# Minibinder design against an alkyl sulfatase dimerisation domain

The target is an alkyl sulfatase dimerisation domain-containing protein from unclassified Acidobacteriota, possibly a single domain of it: MFTIDAMPGLQAPFRSLYDRSLDAAHAARPLAELLHDNFIPASLRDTPKAVLPYLIARDTFVQRLYAEHAGYWQANGEGVENFTRAEWALALDELGGHSEDSFRRTADRLEQRGDAALAFRVAELGLARYPNSVALLRSRARALTTLSQINSQMNPFRFIVYSEWSGKALAPVSPQ

The starting binder has 70 residues: GFTVDELLAQVEYSERRLKRVEKNYKEILKENPSKEIKKSLKKVEDFLDELKESKKYIEDYIEEMENLAN

Modelled complex:
Amino acid sequence: MFTIDAMPGLQAPFRSLYDRSLDAAHAARPLAELLHDNFIPASLRDTPKAVLPYLIARDTFVQRLYAEHAGYWQANGEGVENFTRAEWALALDELGGHSEDSFRRTADRLEQRGDAALAFRVAELGLARYPNSVALLRSRARALTTLSQINSQMNPFRFIVYSEWSGKALAPVSPQ
Amino acid sequence: GFTVDELLAQVEYSERRLKRVEKNYKEILKENPSKEIKKSLKKVEDFLDELKESKKYIEDYIEEMENLAN
């Protein structure tokens, strides 16, 4: 059994990622912030063939390290309680003023601002309330296509996931 | 830690997923040509080419280590 940090070309990159991630965990930094860094250590320049394998494994490597070190929740309490999208939609009802069009406008505004990941999440929250909304399904599909395109170089893991979801959301209609 | 076998499995899984995406995008384009979907398909095809090199890189390492263990 060989670990990836023994593989030529991946040893130094994953050492850097390990050290960075462990420091972040010790400082109680939110996992999401670390994942959004899309960290690429300079040592990958020495082995171009290792770049894509590193990028595919990067997020999972960080997540495993955080789980081992901090468990399944963050120091700020995130992860102690887990809620479905439907449960979050109920909380949003208590804030008032939410409608199908309110979700749609918000998703579109977020995407126009360049926040396609948030636009996708808002569209999905809206679909938990309005599952048959054509407008929200369209907003979701647009955001997924954008997310697929923008992640192709910097986050291949997300590129693959969003490309699958985009393809399913855009697939030719078959009987439902 | 992460093992080299797990990394290869992730790369192989990624390849299978993207080949399905490539097929889906091509079917969409047959019925509804779109500049945006053509762009997405190009990115998928370029990524699949890079995955071939990454898969070979990992497979060559595994083969070398298995030979040294014999």

The binder's two helices lie across a largely helical site. The binder's N-terminus pairs with the backbone of target F2 and I4, its middle covers target L52, P53, F159 and I160, and the region near its turn reaches target Q149 and S163 to A171.

All structures and effects on binding here are model predictions, untested in the lab. Each round modifies the parent, the best design so far.

## Round 1: S54→A

Binder S54, in helix 2, rests against target P53. With alanine here, predicted affinity increases.

A54 touches target L52 as well as P53. A methyl group probably suits this nonpolar patch better than a hydroxyl, and alanine also favors a helix. The substitution enters the parent.

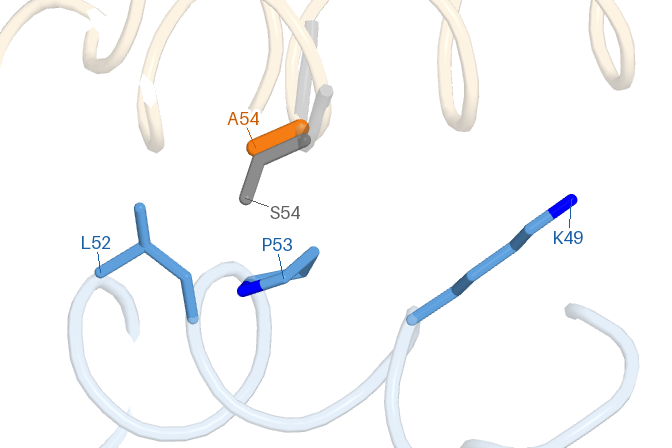
S54→A beside target K49, L52 and P53, with the old side chain gray, the new one orange and target residues blue. Here and below, any dashes link polar atoms that lie close in one sampled model; the text counts only contacts that most of the models share.

## Round 2: F2→I, E50→R, Y61→F

Binder F2, in the N-terminal loop, pairs its backbone with target I4 and lies against target I4, A57 and T60. In helix 2, E50 grazes target L52, and Y61 covers target M7 and P8. Together the substitutions increase predicted affinity, and all are kept.

Binder I2 preserves the pairing and adds target F61. R50 lies along target L52 and hydrogen-bonds to the backbone of target S152. Binder F61 extends its packing to target F2 and A6. Each could plausibly help, but their shares cannot be separated.

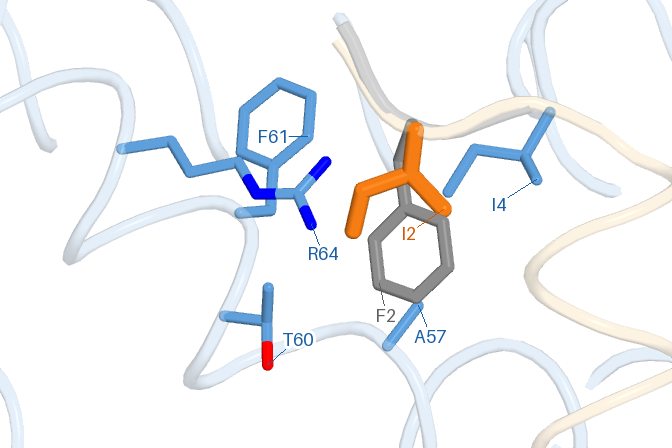
F2→I with target I4, A57, T60, F61 and R64.

## Round 3: Y57→F

Binder Y57, in helix 2, sits against target M7, K49, A50 and P53. Predicted affinity is essentially unchanged by phenylalanine.

F57 touches the same residues, suggesting that the ring matters more than the hydroxyl. The parent retains tyrosine.

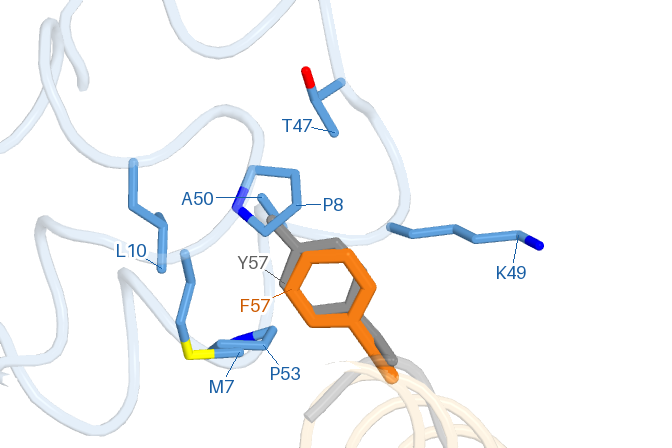
Y57→F with target M7, P8, L10, T47, K49, A50 and P53.

## Round 4: N24→D

In helix 1, binder N24 hydrogen-bonds to the backbone of target G167. Aspartate brings an increase in predicted affinity and is carried forward.

D24 rests on target G167 without that bond, while binder E31 gains contact with target P172 and binder Y57 with target L10. A negative charge may suit the neighborhood of target K168, but no salt bridge appears, and the contacts do not clearly explain the gain.

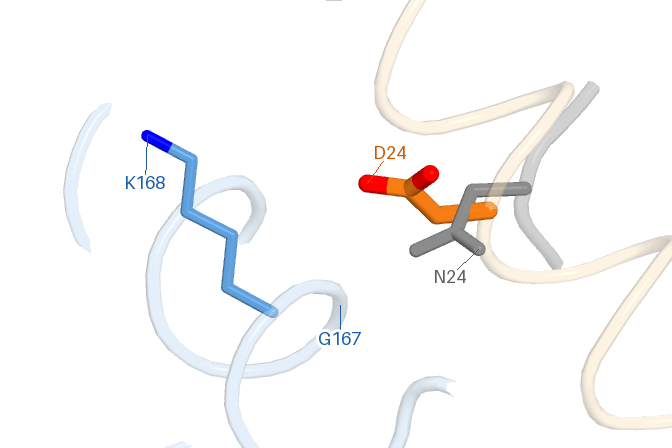
N24→D near target G167 and K168.

## Round 5: K39→R, R50→L, F61→L

Along helix 2, binder K39 touches target Q149, R50 contacts target L52 and the S152 backbone, and F61 covers target F2, A6, M7 and P8. Predicted affinity decreases sharply, so the parent stands.

R39 finds no lasting partner. L50 cannot hydrogen-bond through its side chain and only brushes target L52, while L61 keeps just target M7 and P8. Contact thins at all the altered positions, and any of them could contribute to the loss.

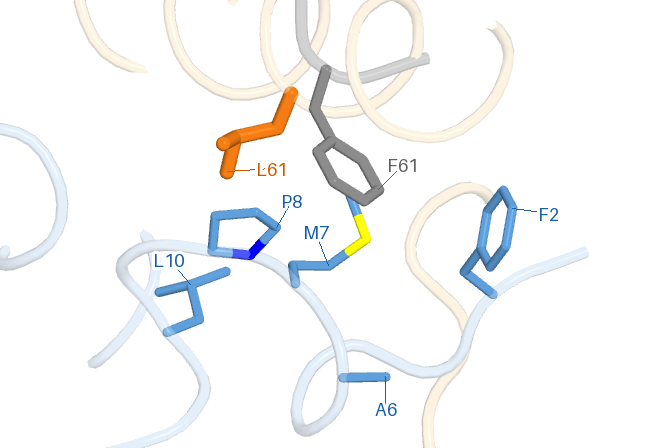
F61→L with target F2, A6, M7, P8 and L10.

## Round 6: E6→R, L7→I, Y57→F

In helix 1, binder E6 forms a salt bridge with target R64, and L7 touches target I4 and I56. Binder Y57 now lies against target M7, L10, A50 and P53 and hydrogen-bonds to the P8 backbone. This combination leaves predicted affinity about level and is not adopted.

R6 puts a positive charge beside target R64, I7 adds target A57, and F57 loses the hydrogen bond but stays against target M7, P8, K49 and A50. Either the salt bridge contributes little, or new packing, including binder Q10 against target I56, offsets its loss.

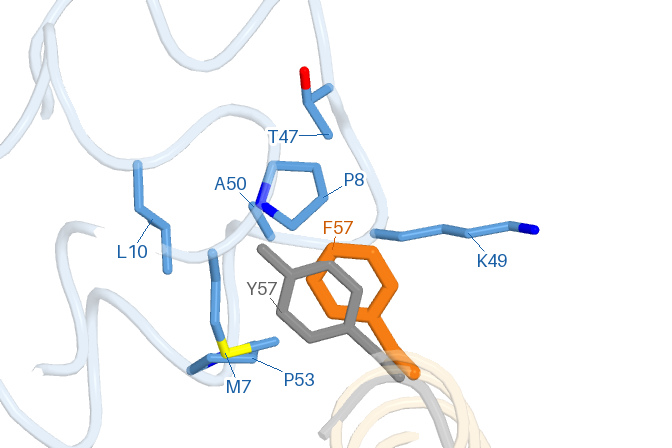
Y57→F alongside target M7, P8, L10, T47, K49, A50 and P53.

## Round 7: F47→M, R50→K, Y57→F

Binder F47, in helix 2, lies against target L52, P156 and F159. Binder R50 and Y57 hydrogen-bond to the backbone of target S152 and P8, respectively. There is no appreciable change in predicted affinity, and the parent is retained.

M47 reaches the same hydrophobic residues, so an aromatic ring seems optional there. K50 and F57 both give up their hydrogen bonds, and K50 hardly meets target L52. Neither bond looks essential, although lysine's retained positive charge may soften the change.

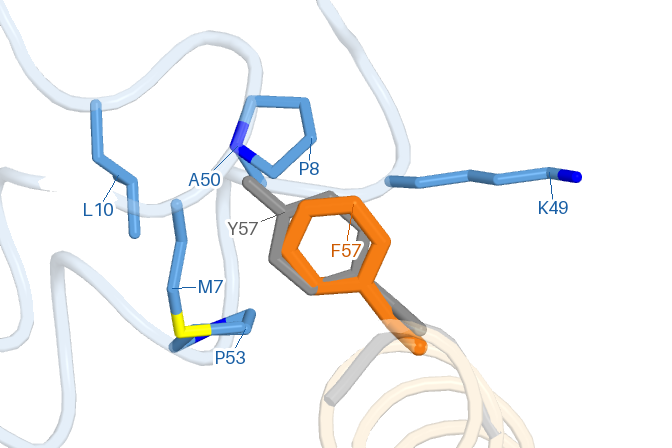
Y57→F amid target M7, P8, L10, K49, A50 and P53.

## Round 8: I2→H, R50→T, F61→Y

Binder I2 nestles against target I4, A57, T60 and F61. Binder R50 spans target L52 and S152, and binder F61 covers target F2, A6, M7 and P8. The result is a decrease in predicted affinity, and none of these substitutions is kept.

H2 hydrogen-bonds to target T60 and reaches R64, but leaves A57. T50 retains only target L52, and Y61 only target M7 and P8. More polar groups at binder positions 2 and 61 may fit their nonpolar surroundings poorly, and losing the charge and reach at 50 may also count.

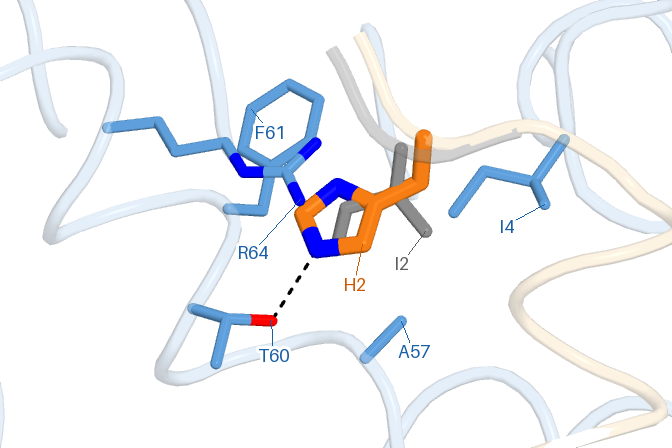
I2→H with target I4, A57, T60, F61 and R64.

## Round 9: R17→E

Binder R17, in helix 1, lies against target I160 and E164 and forms a salt bridge with the latter. Reversing its charge decreases predicted affinity.

E17 places a carboxylate close to that of target E164, so repulsion likely replaces attraction. Because this substitution is made alone, it is good evidence for a positive residue here. Arginine stays.

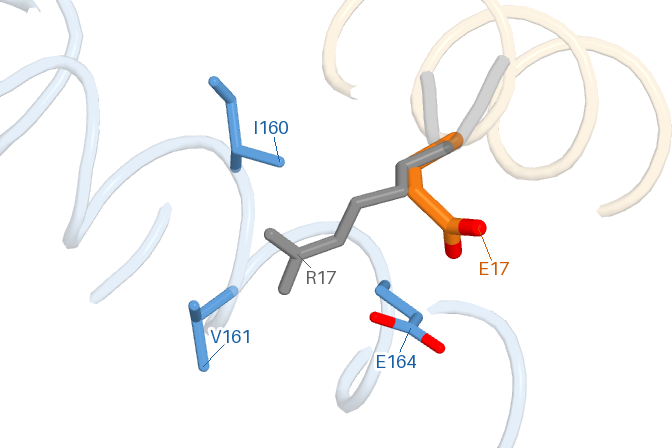
R17→E near target I160, V161 and E164.

## Round 10: I62→N

Binder I62, late in helix 2, has no persistent contact with the target. With asparagine, predicted affinity holds steady.

N62 also stays clear of the interface, which probably explains the tolerance. The parent keeps isoleucine.

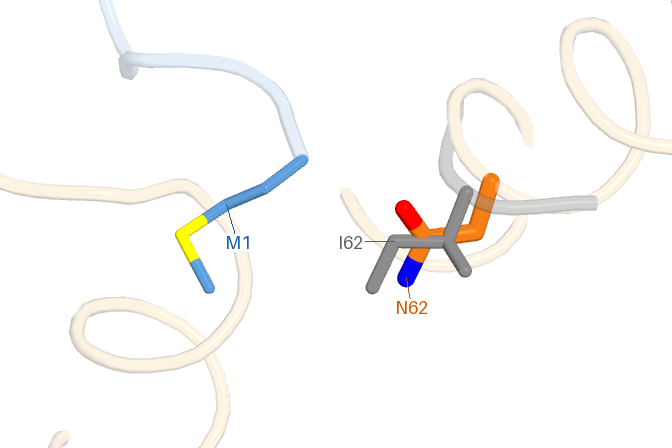
I62→N shown with target M1.

## Round 11: E6→D, Y25→A, E27→D

In helix 1, binder E6 pairs with target R64, Y25 hydrogen-bonds to target S166 and rests on S166 and G167, and E27 has no regular partner. A large decrease in predicted affinity follows, and the set is dropped.

None of the new residues holds a contact with the target. Removing the tyrosine is the leading suspect, since the E6 salt bridge was lost without net cost in round 6. Aspartate also favors helices less than glutamate, so the blame remains uncertain.

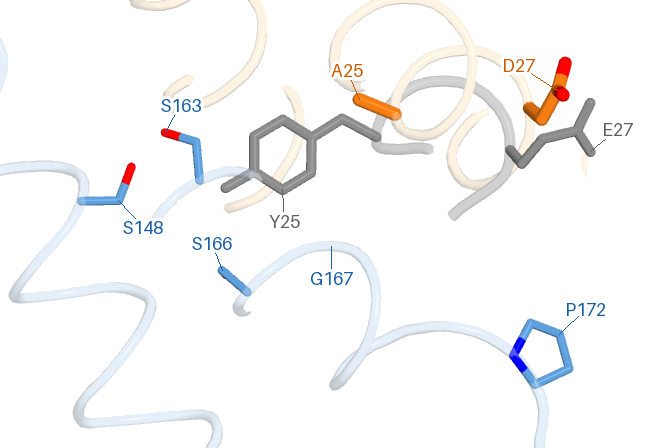
Y25→A and E27→D with target S148, S163, S166, G167 and P172.

## Round 12: V21→P, K43→N, F47→M

Binder V21, in helix 1, touches target S163 and E164. In helix 2, K43 lies along target Q149, S152 and F159, and F47 meets target L52, P156 and F159. Predicted affinity increases, making this variant the parent.

P21 and M47 keep their predecessors' partners, while N43 loses target Q149. Elsewhere, binder L7 gains target P53 and binder Q10 gains target I56, though binder R20 approaches the like-charged target K168. Proline usually disturbs a helix and might subtly reposition this one, but the contacts offer no clear explanation.

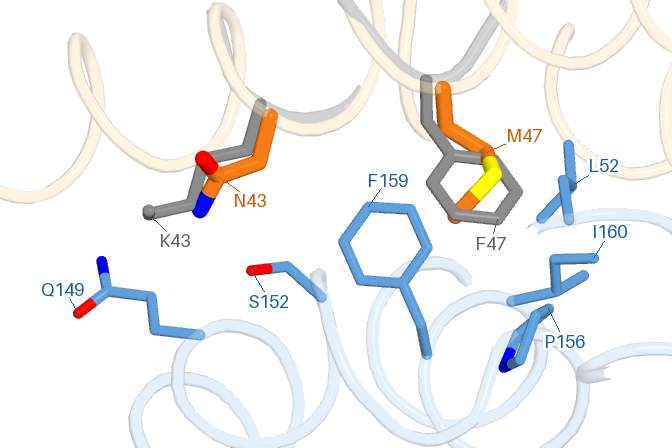
F47→M and K43→N with target L52, Q149, S152, P156, F159 and I160.

## Round 13: I2→V, D5→S, I28→V

Binder I2 contacts target I4, A57, T60 and F61. In helix 1, D5 skims target M1, and I28 rests on target L170 and A171. These smaller side chains leave predicted affinity much the same and are not carried forward.

V2 keeps the backbone pairing and loses only target A57, S5 has no stable contact, and V28 still reaches both partners. Valine appears to preserve enough hydrophobic surface at both sites.

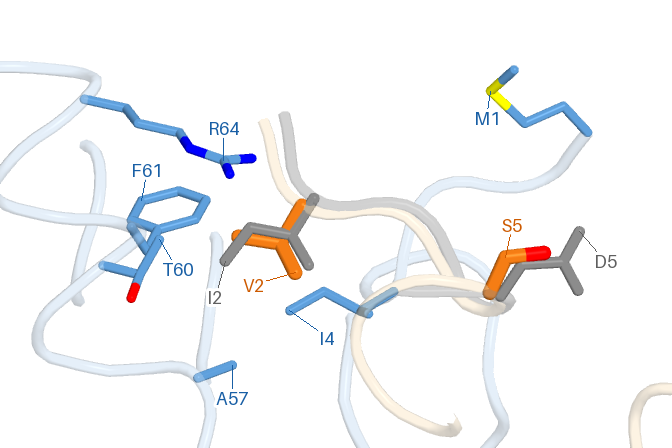
I2→V and D5→S with target M1, I4, A57, T60, F61 and R64.

## Round 14: P21→V, Y25→F, R50→Q

Binder P21 touches target S163 and E164. Binder Y25 rests on target S166 and G167, hydrogen-bonding to S166 and the S163 backbone, while binder R50 contacts target L52 and the S152 backbone. Predicted affinity decreases steeply, and the parent is unchanged.

V21 keeps the same partners. F25 still packs but loses its hydrogen bonds, and Q50 loses its bond and most of its contact with target L52. Since valine served at 21 in earlier parents, the missing hydroxyl and arginine are likelier causes, though neither is isolated.

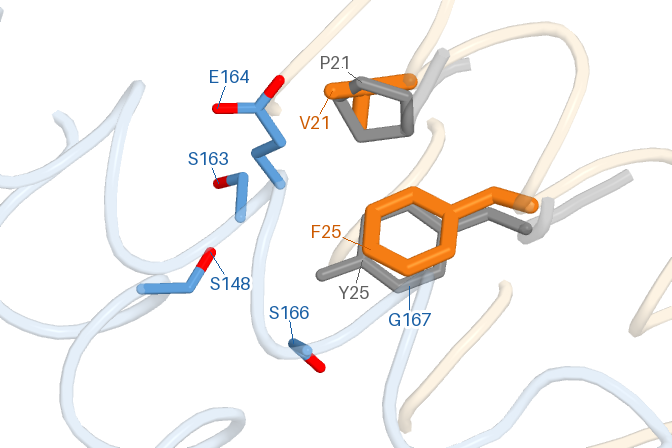
Y25→F and P21→V with target S148, S163, E164, S166 and G167.

## Round 15: F61→W

Binder F61 covers target F2, A6, M7 and P8. Enlarging it to tryptophan makes little difference to predicted affinity.

W61 meets the same residues, while binder I58 loses target M7. The patch seems to accept a larger ring without rewarding it, and phenylalanine stays.

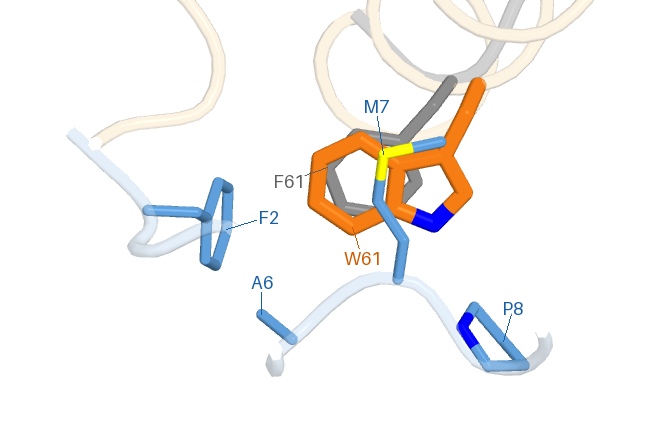
F61→W with target F2, A6, M7 and P8.

## Final design

The best design comes from round 12 and carries F2→I, V21→P, N24→D, K43→N, F47→M, E50→R, S54→A and Y61→F. Its predicted affinity is far higher than the starting binder's, and its interface is modelled with confidence.

Final sequence: GITVDELLAQVEYSERRLKRPEKDYKEILKENPSKEIKKSLKNVEDMLDRLKEAKKYIEDFIEEMENLAN

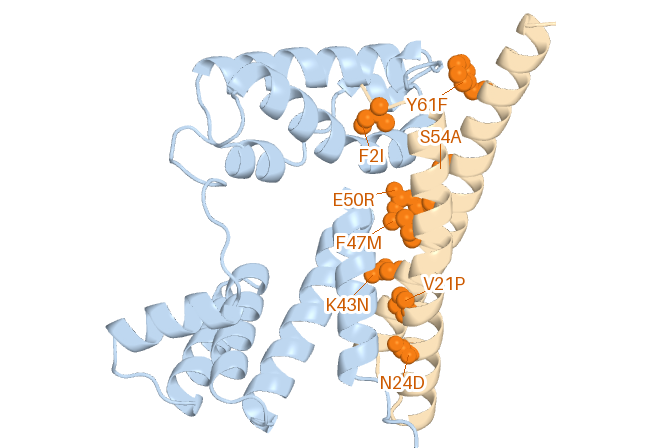
The final complex, with the target pale blue, the binder pale orange and side chains that differ from the start as orange spheres.

## What this target wants from a binder

The predictions favor nonpolar packing around the target's N-terminus and its L52–P53 patch. That means isoleucine or valine at binder position 2, methionine or phenylalanine at 47, alanine at 54, tyrosine or phenylalanine at 57, and phenylalanine or tryptophan at 61. Binder positions 2 and 4 also pair with the target backbone.

Among polar residues, single substitutions support arginine at binder 17, facing target E164, and aspartate at 24, beside target G167. Combined substitutions point less firmly to tyrosine at 25, bonding with target S163 and S166, and a long positive side chain at 50. Binder P21 and N43 are supported only as part of a set.

The clearest thing to avoid is a negative charge facing target E164. Predicted affinity also decreases in every variant that removes the hydroxyl at binder 25, puts a neutral residue at 50, or swaps phenylalanine at 61 for leucine or tyrosine, although other substitutions always accompany these.